The target was the helix-hairpin-helix domain-containing protein of Usitatibacter palustris.

Target sequence: MDETPKELFMRTLKVEPSIAGELEAAGFTCLDEVAYVPQDELLEVANVPEAQLLELRRMARIYLLSAESGDSSGMPDV

Starting nanobody (VHH), numbered sequentially along the chain: QVQLVESGGGLVQAGDSLRLSCAASGRTSSLLAMAWFRQAPGKEREFVAAIYLRTGVTYYADSVRGRFTISKDNAKNTVNLRMNSLKSEDTAIYYCAAKQRVRGYDIYDENAYDYWGQGTQVTVSS

Modelled complex:
């Protein structure tokens, strides 16, 4: 089933619909982007405090590391 | 900023395999994903395959799924496309592309990509 980016962020980052919506509106489509885009691009997300955006990045990185340990698809180094 | 150089193109026969490589240089540490697109004469450029560089998650066009494999070489900032069971329909200029910025387009859309190589010709003769 295809999740929207907003639904993905709500599920994985445990954020309110409004915050997930701001990430989607800014063009984020997956956790890889939240975790690894240049910081100045992450901090351009409107209506979300910078400290919260950095926390979301941290949470996205943690989620991706735990998903890698449980994921059986080919996993390259990062 | 980022330069992409494709290699490995050529003339092959239907049923053959071919391996394309794309080397990225410059400010590559912030790249999110790399992809291959192709353009046959008289057609729009179309998505072939992509890989997110940190996680290794891959995506394929339906027309190549099961025949083509995208992979990355972590040591060299290089992405490869192994193309098996080539068909005349695979004849095209193949372009490497790299995604650095969030653009509001999914990975399949050429507008998601910030940098492009000059292309390498693949010709599959029957």

Every structure and effect on binding here was a prediction model's presumably reasonable guess, and none was measured.

The first candidate made the CDR3 mutations K99R+I107K+A112G. K99 had packed against target E33 and formed a salt bridge with it, while I107 and A112 had no lasting contact. The result was expected to be a stronger binder than the start and became the parent, the design on which further mutations were made.

In a shifted pose, R99 kept the salt bridge, K107 hydrogen-bonded to target T29, and G112 stayed out of contact. Binder R101 gained a salt bridge to target D40, and binder R103 and G104 gained backbone hydrogen bonds to target E41 and A26, respectively. Binder V102 stopped packing against target V37 and E41. Added positive charge may have suited this acidic surface, though no one mutation could be credited.

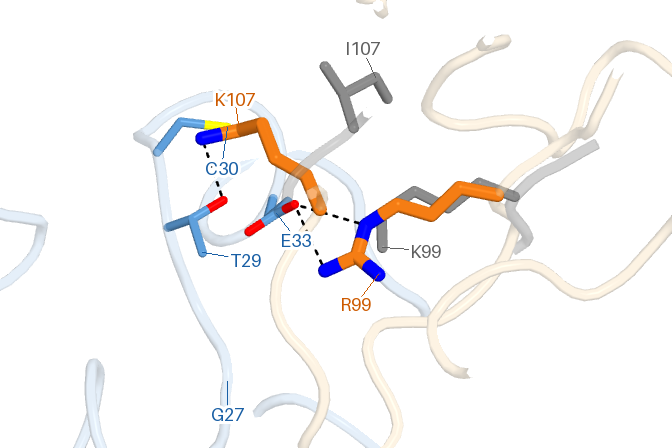
K99R and I107K beside target G27, T29, C30 and E33, with old side chains gray, new ones orange and target residues blue. Dashes in these pictures mark polar contacts in a single prediction; the text goes by what most predictions agree on, which may be fewer bonds.

V102E replaced a valine that lay against target G27, F28 and E33 and made a backbone hydrogen bond to E41. A far weaker binder was expected, and the parent stayed. No reliable pose emerged, plausibly because a carboxylate fitted poorly in a snug site beside two target glutamates.

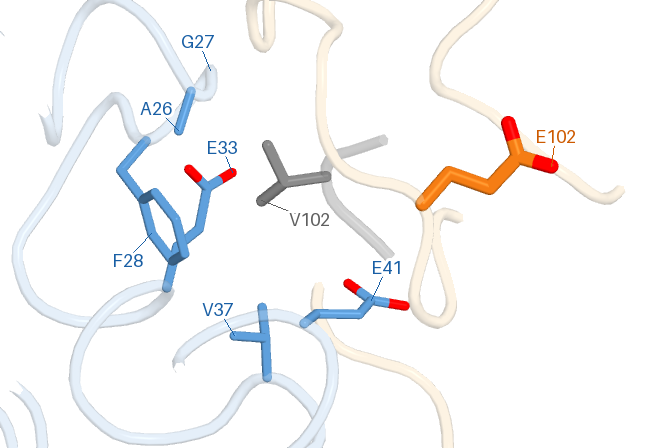
V102E among target G27, F28, E33 and E41.

Q100R changed a CDR3 residue that only grazed target P38. This candidate was expected to be a stronger binder and became the parent. R100 also just grazed P38. Binder L32 and K107 picked up packing against target E33 and C30, respectively, while binder R101 lost a salt bridge to target E41. The arginine's own contacts did not explain the gain, though longer-range attraction to the acidic target may have contributed.

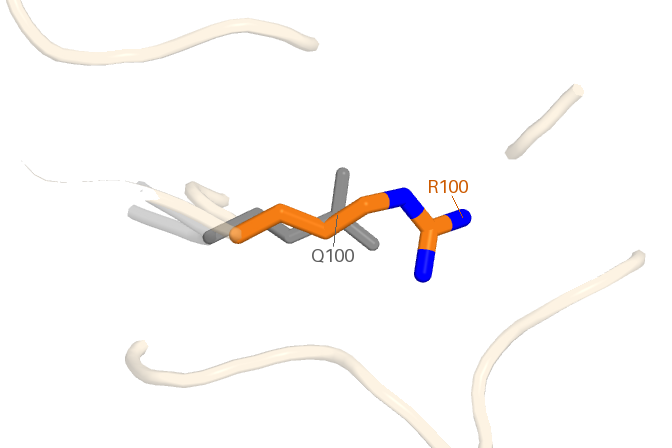
Q100R, with no target residue near enough to be drawn.

In L32F+R103Y+G104M, the CDR1 leucine had rested on target E33, Y36 and V37, while R103 and G104 had made backbone hydrogen bonds to target E41 and A26. Expected to be a much weaker binder, the candidate was dropped. It could not be placed with confidence. Extra bulk or the loss of glycine's flexibility may have disturbed the fit, but the effects could not be separated.

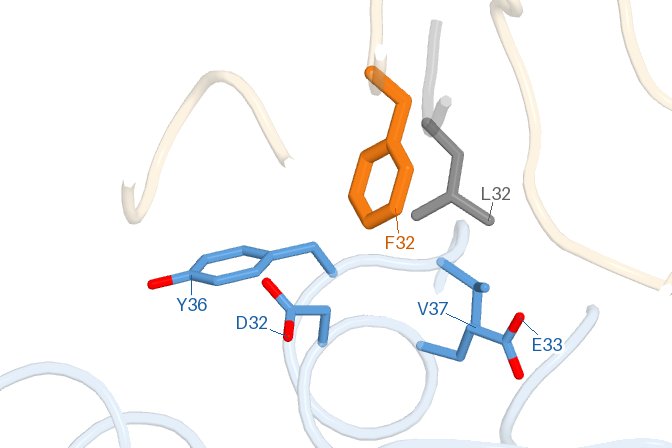
L32F near target D32, E33, Y36 and V37.

R100Q+D106T+K107I altered three CDR3 positions. R100 had brushed target P38, D106 had packed against target T29, and K107 had hydrogen-bonded to T29 while leaning on target C30. The parent was kept, as the candidate was expected to be a far weaker binder.

The pose moved, leaving Q100 without steady contact, T106 against target G27, and I107 against T29 with a backbone hydrogen bond. Binder R99 gained a hydrogen bond to the target G27 backbone, and binder R101 gained a salt bridge to target E41 but left P38. Binder L32 came away from target E33 and Y36. Removing two positive charges may have cost more than the new contacts returned.

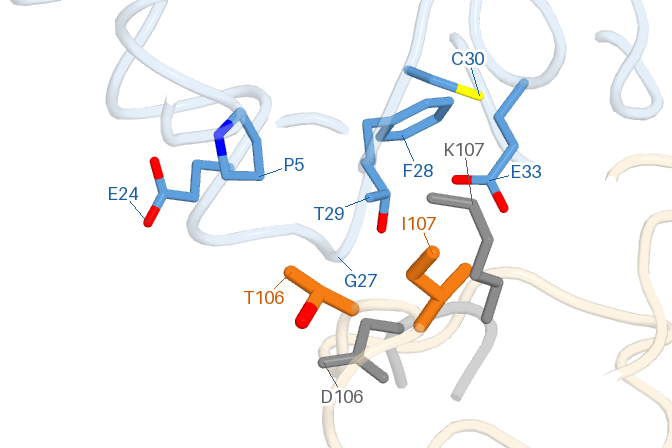
K107I and D106T near target G27, F28, T29 and C30.

R101W removed an arginine that packed against target P38 and E41 and formed a salt bridge with D40. It was expected to make a much weaker binder and was not kept. No dependable pose was found. Tryptophan could not replace the charge pair, and its rigid ring may also have fitted badly.

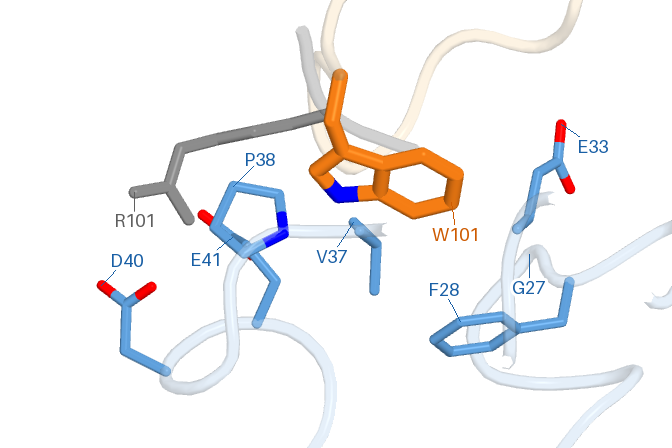
R101W beside target P38, D40 and E41.

L32M exchanged the leucine lying on target E33, Y36 and V37 for an unbranched side chain. The expectation was a weaker binder, so the parent remained. M32 still reached E33 and V37 but not Y36, and binder K107 lost its packing against target C30. Leucine's branched end probably filled this patch better.

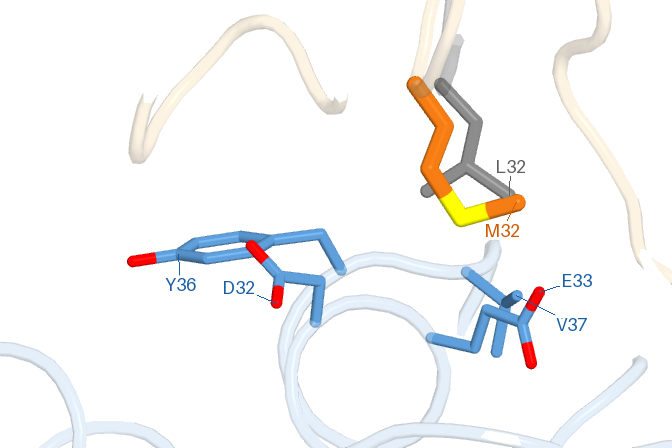
L32M with target E33, Y36 and V37.

D106S+K107I replaced the aspartate packed against target T29 and the lysine that hydrogen-bonded to T29 and touched C30. The pair was expected to give a far weaker binder and was set aside. S106 only skimmed target G27 and T29, while I107 packed against T29 and bonded to it through the backbone. Binder Y59 gained contact with T29, and binder R99 a hydrogen bond to the target G27 backbone. Loss of the lysine's charged tip was a plausible cause, though this pair did not isolate it.

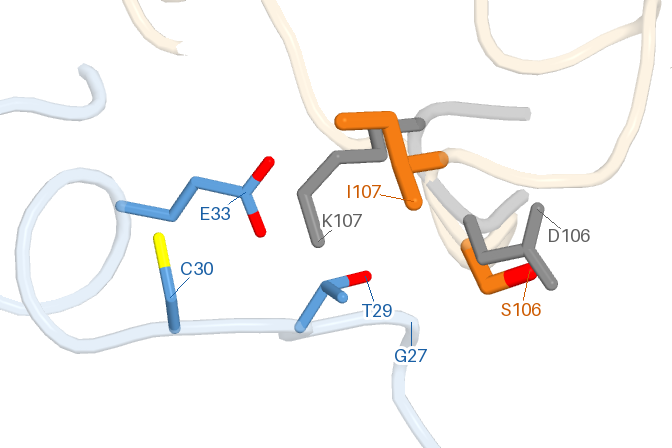
K107I and D106S beside target G27, T29 and C30.

L32Y+Y52W+R101L spanned all three CDRs. L32 had touched target E33, Y36 and V37; Y52 had packed against target C30, D32 and E33, hydrogen-bonding to E33; and R101 had lain along target P38 and E41 while pairing with D40. A much weaker binder was expected, leaving the parent in place. The pose was uncertain. Larger rings and the removal of two polar partners for target acids could each have contributed.

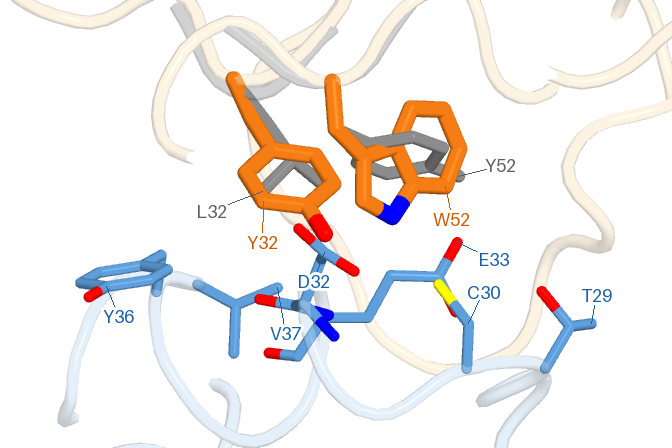
L32Y and Y52W laid onto the parent's pose, near target C30, D32, E33 and Y36.

K107I alone took away the lysine that hydrogen-bonded to target T29 and rested on C30. The candidate was expected to be a far weaker binder and was discarded. It had no trustworthy pose. This reversion was therefore enough for a large predicted loss, suggesting that the parent relied on lysine's charge or side-chain hydrogen bonding.

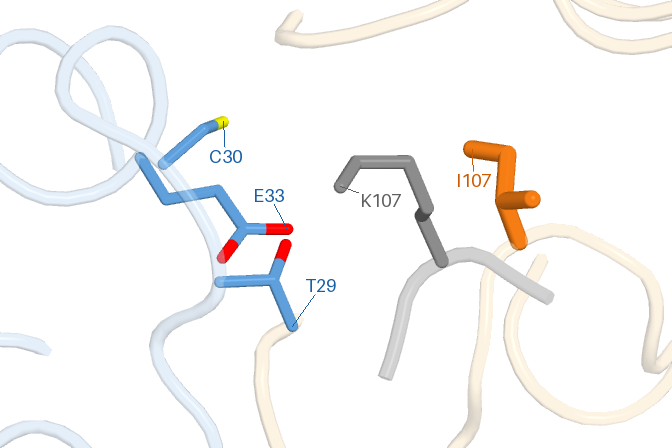
K107I next to target T29, C30 and E33.

V57N changed a CDR2 valine that scarcely reached target D32. A stronger binder was expected, and this candidate became the parent. N57 both packed against D32 and hydrogen-bonded to it, probably because its amide offered the carboxylate a donor that valine's side chain lacked.

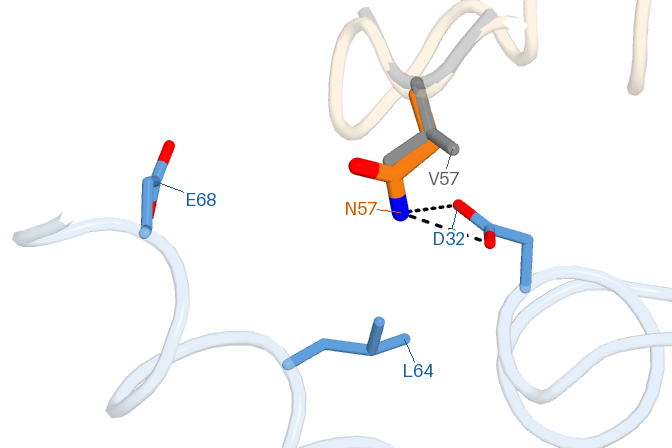
V57N near target D32, L64 and E68.

Y59M+R103E+D106N followed. Y59 had packed against target C30, R103 had made a backbone hydrogen bond to target E41, and D106 by now only brushed target G27 and T29. The combination was expected to be a much weaker binder and went no further. Its placement was unreliable. Repulsion between binder E103 and target E41 was one possible reason, but the other mutations could have mattered too.

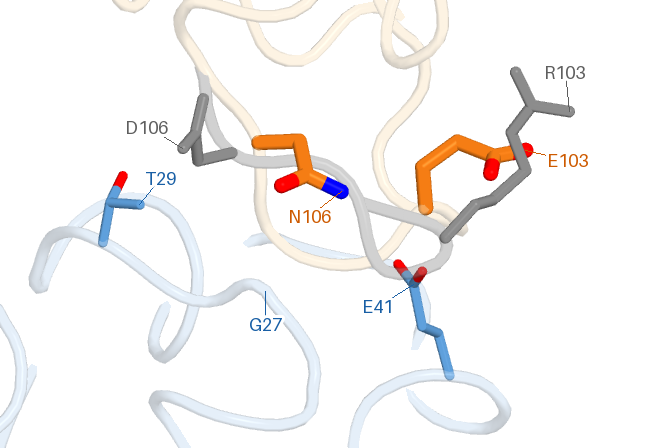
R103E and D106N laid onto the parent's pose, with target G27, T29 and E41.

In T55Q+V102Y, the threonine had hydrogen-bonded to target D32 and packed against D32 and L64. The valine had sat on target G27, F28 and E33, with its backbone bonded to E41. The parent stayed, since a far weaker binder was expected. No convincing pose formed. Both replacements were larger, so crowding at either site was possible.

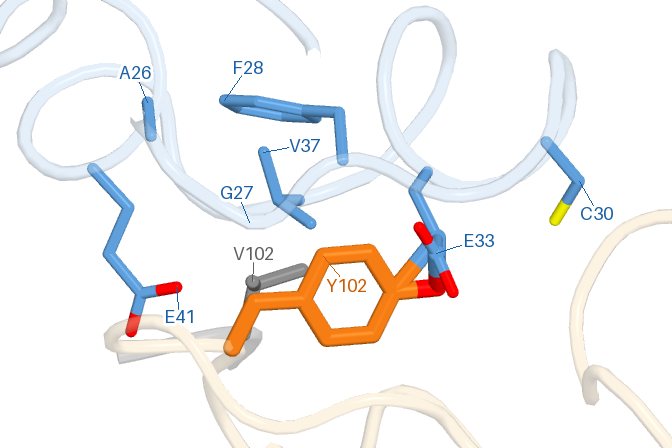
V102Y among target G27, F28, E33 and E41.

V102P replaced that same valine, with its packing on target G27, F28 and E33 and its backbone bond to E41. Expected to be a much weaker binder, it was not carried forward. The model found no dependable placement. Proline lacks a backbone NH and restricts the chain, which may have disrupted the bond or the loop's shape.

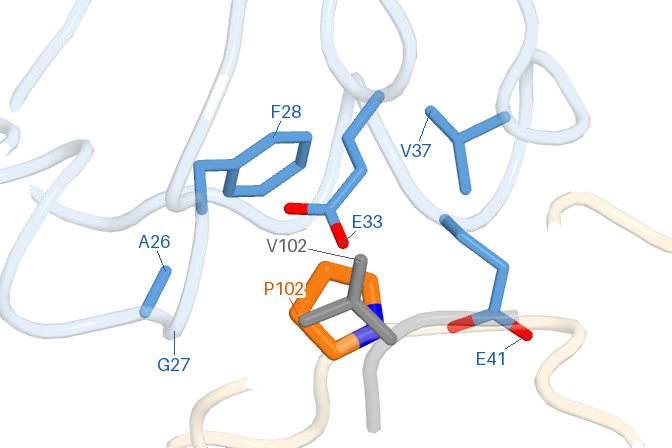
V102P beside target G27, F28, E33 and E41.

L32I swapped the leucine touching target E33, Y36 and V37 for its isomer. This candidate was expected to be a far weaker binder, and leucine was retained. I32 kept Y36 and V37 but lost E33, a small difference that hardly explained so large a drop. Together with L32M, it suggested that side-chain shape mattered here beyond hydrophobicity.

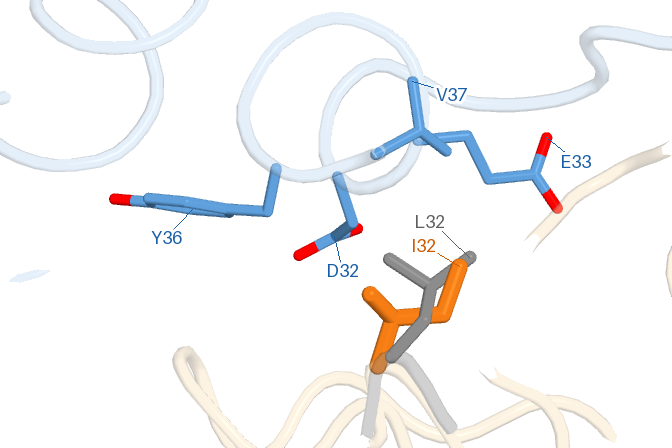
L32I with target E33, Y36 and V37.

T55I+R99E replaced the threonine that hydrogen-bonded to target D32 and packed against D32 and L64, along with an arginine that only grazed target E33 in this parent. A much weaker binder was expected, and neither mutation was kept. The pose could not be trusted. Losing the hydroxyl beside D32 and putting a negative charge near E33 were both plausible causes.

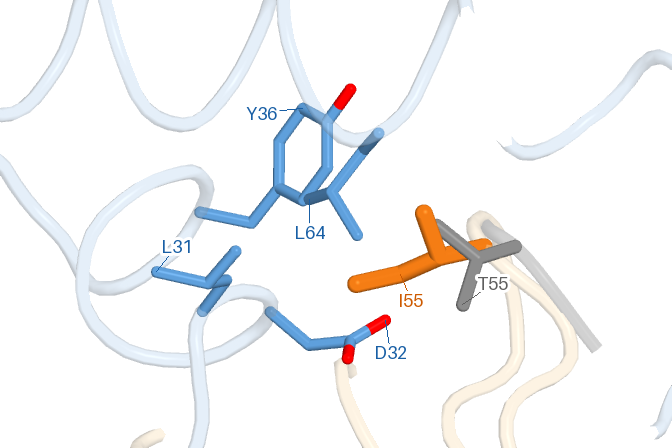
T55I laid onto the parent's pose, near target L31, D32, Y36 and L64.

Y59F+D106S changed the tyrosine against target C30 and the aspartate skimming target G27 and T29. The candidate was expected to be a stronger binder and became the parent. F59 and S106 made the same contacts as their predecessors, while binder T55 moved its packing from target D32 and L64 to Y36. These contacts did not clearly explain the gain, though shedding a negative charge may have helped. The result also pointed to K107I as the likely liability in D106S+K107I.

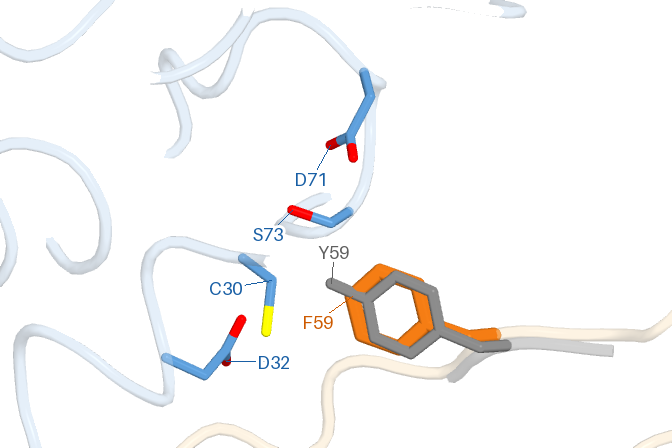
Y59F near target C30, D32, D71 and S73.

The best design overall carried V57N+Y59F+K99R+Q100R+D106S+I107K+A112G. It was expected to be a far stronger binder than the start, and its interface was predicted with confidence.

Final sequence: QVQLVESGGGLVQAGDSLRLSCAASGRTSSLLAMAWFRQAPGKEREFVAAIYLRTGNTFYADSVRGRFTISKDNAKNTVNLRMNSLKSEDTAIYYCAARRRVRGYSKYDENGYDYWGQGTQVTVSS

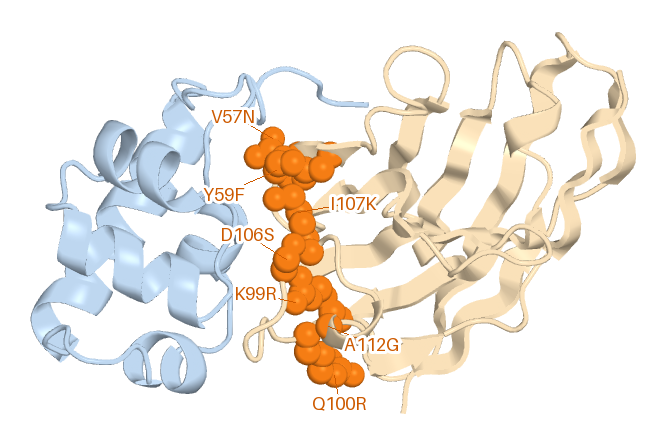
The final complex, with the target pale blue, the binder pale orange and side chains that differ from the start as orange spheres.

The predictions favored a positively charged CDR3 on this acidic surface. Binder R99 paired with target E33, binder R101 with target D40, and binder K107 hydrogen-bonded to target T29. Arginine was also favored at binder position 100 despite little contact. Compact binder V102 fitted against target G27, F28 and E33, while the backbone of binder residues 102 to 104 bonded to target E41 and A26.

Outside CDR3, they favored leucine at binder position 32 against target Y36 and V37, with binder R54 also on Y36. CDR2 supplied hydrogen-bond donors, Y52 for target E33 and T55 and N57 for target D32, and an aromatic ring at position 59 for target C30.

The predictions argued against giving up binder R101 or K107 for hydrophobic residues, reshaping L32, or putting glutamate or proline at 102. Less certainly, because those mutations came in combinations, they also disfavored acids at binder positions 99 and 103 and extra bulk at 52, 55, 102 and 104.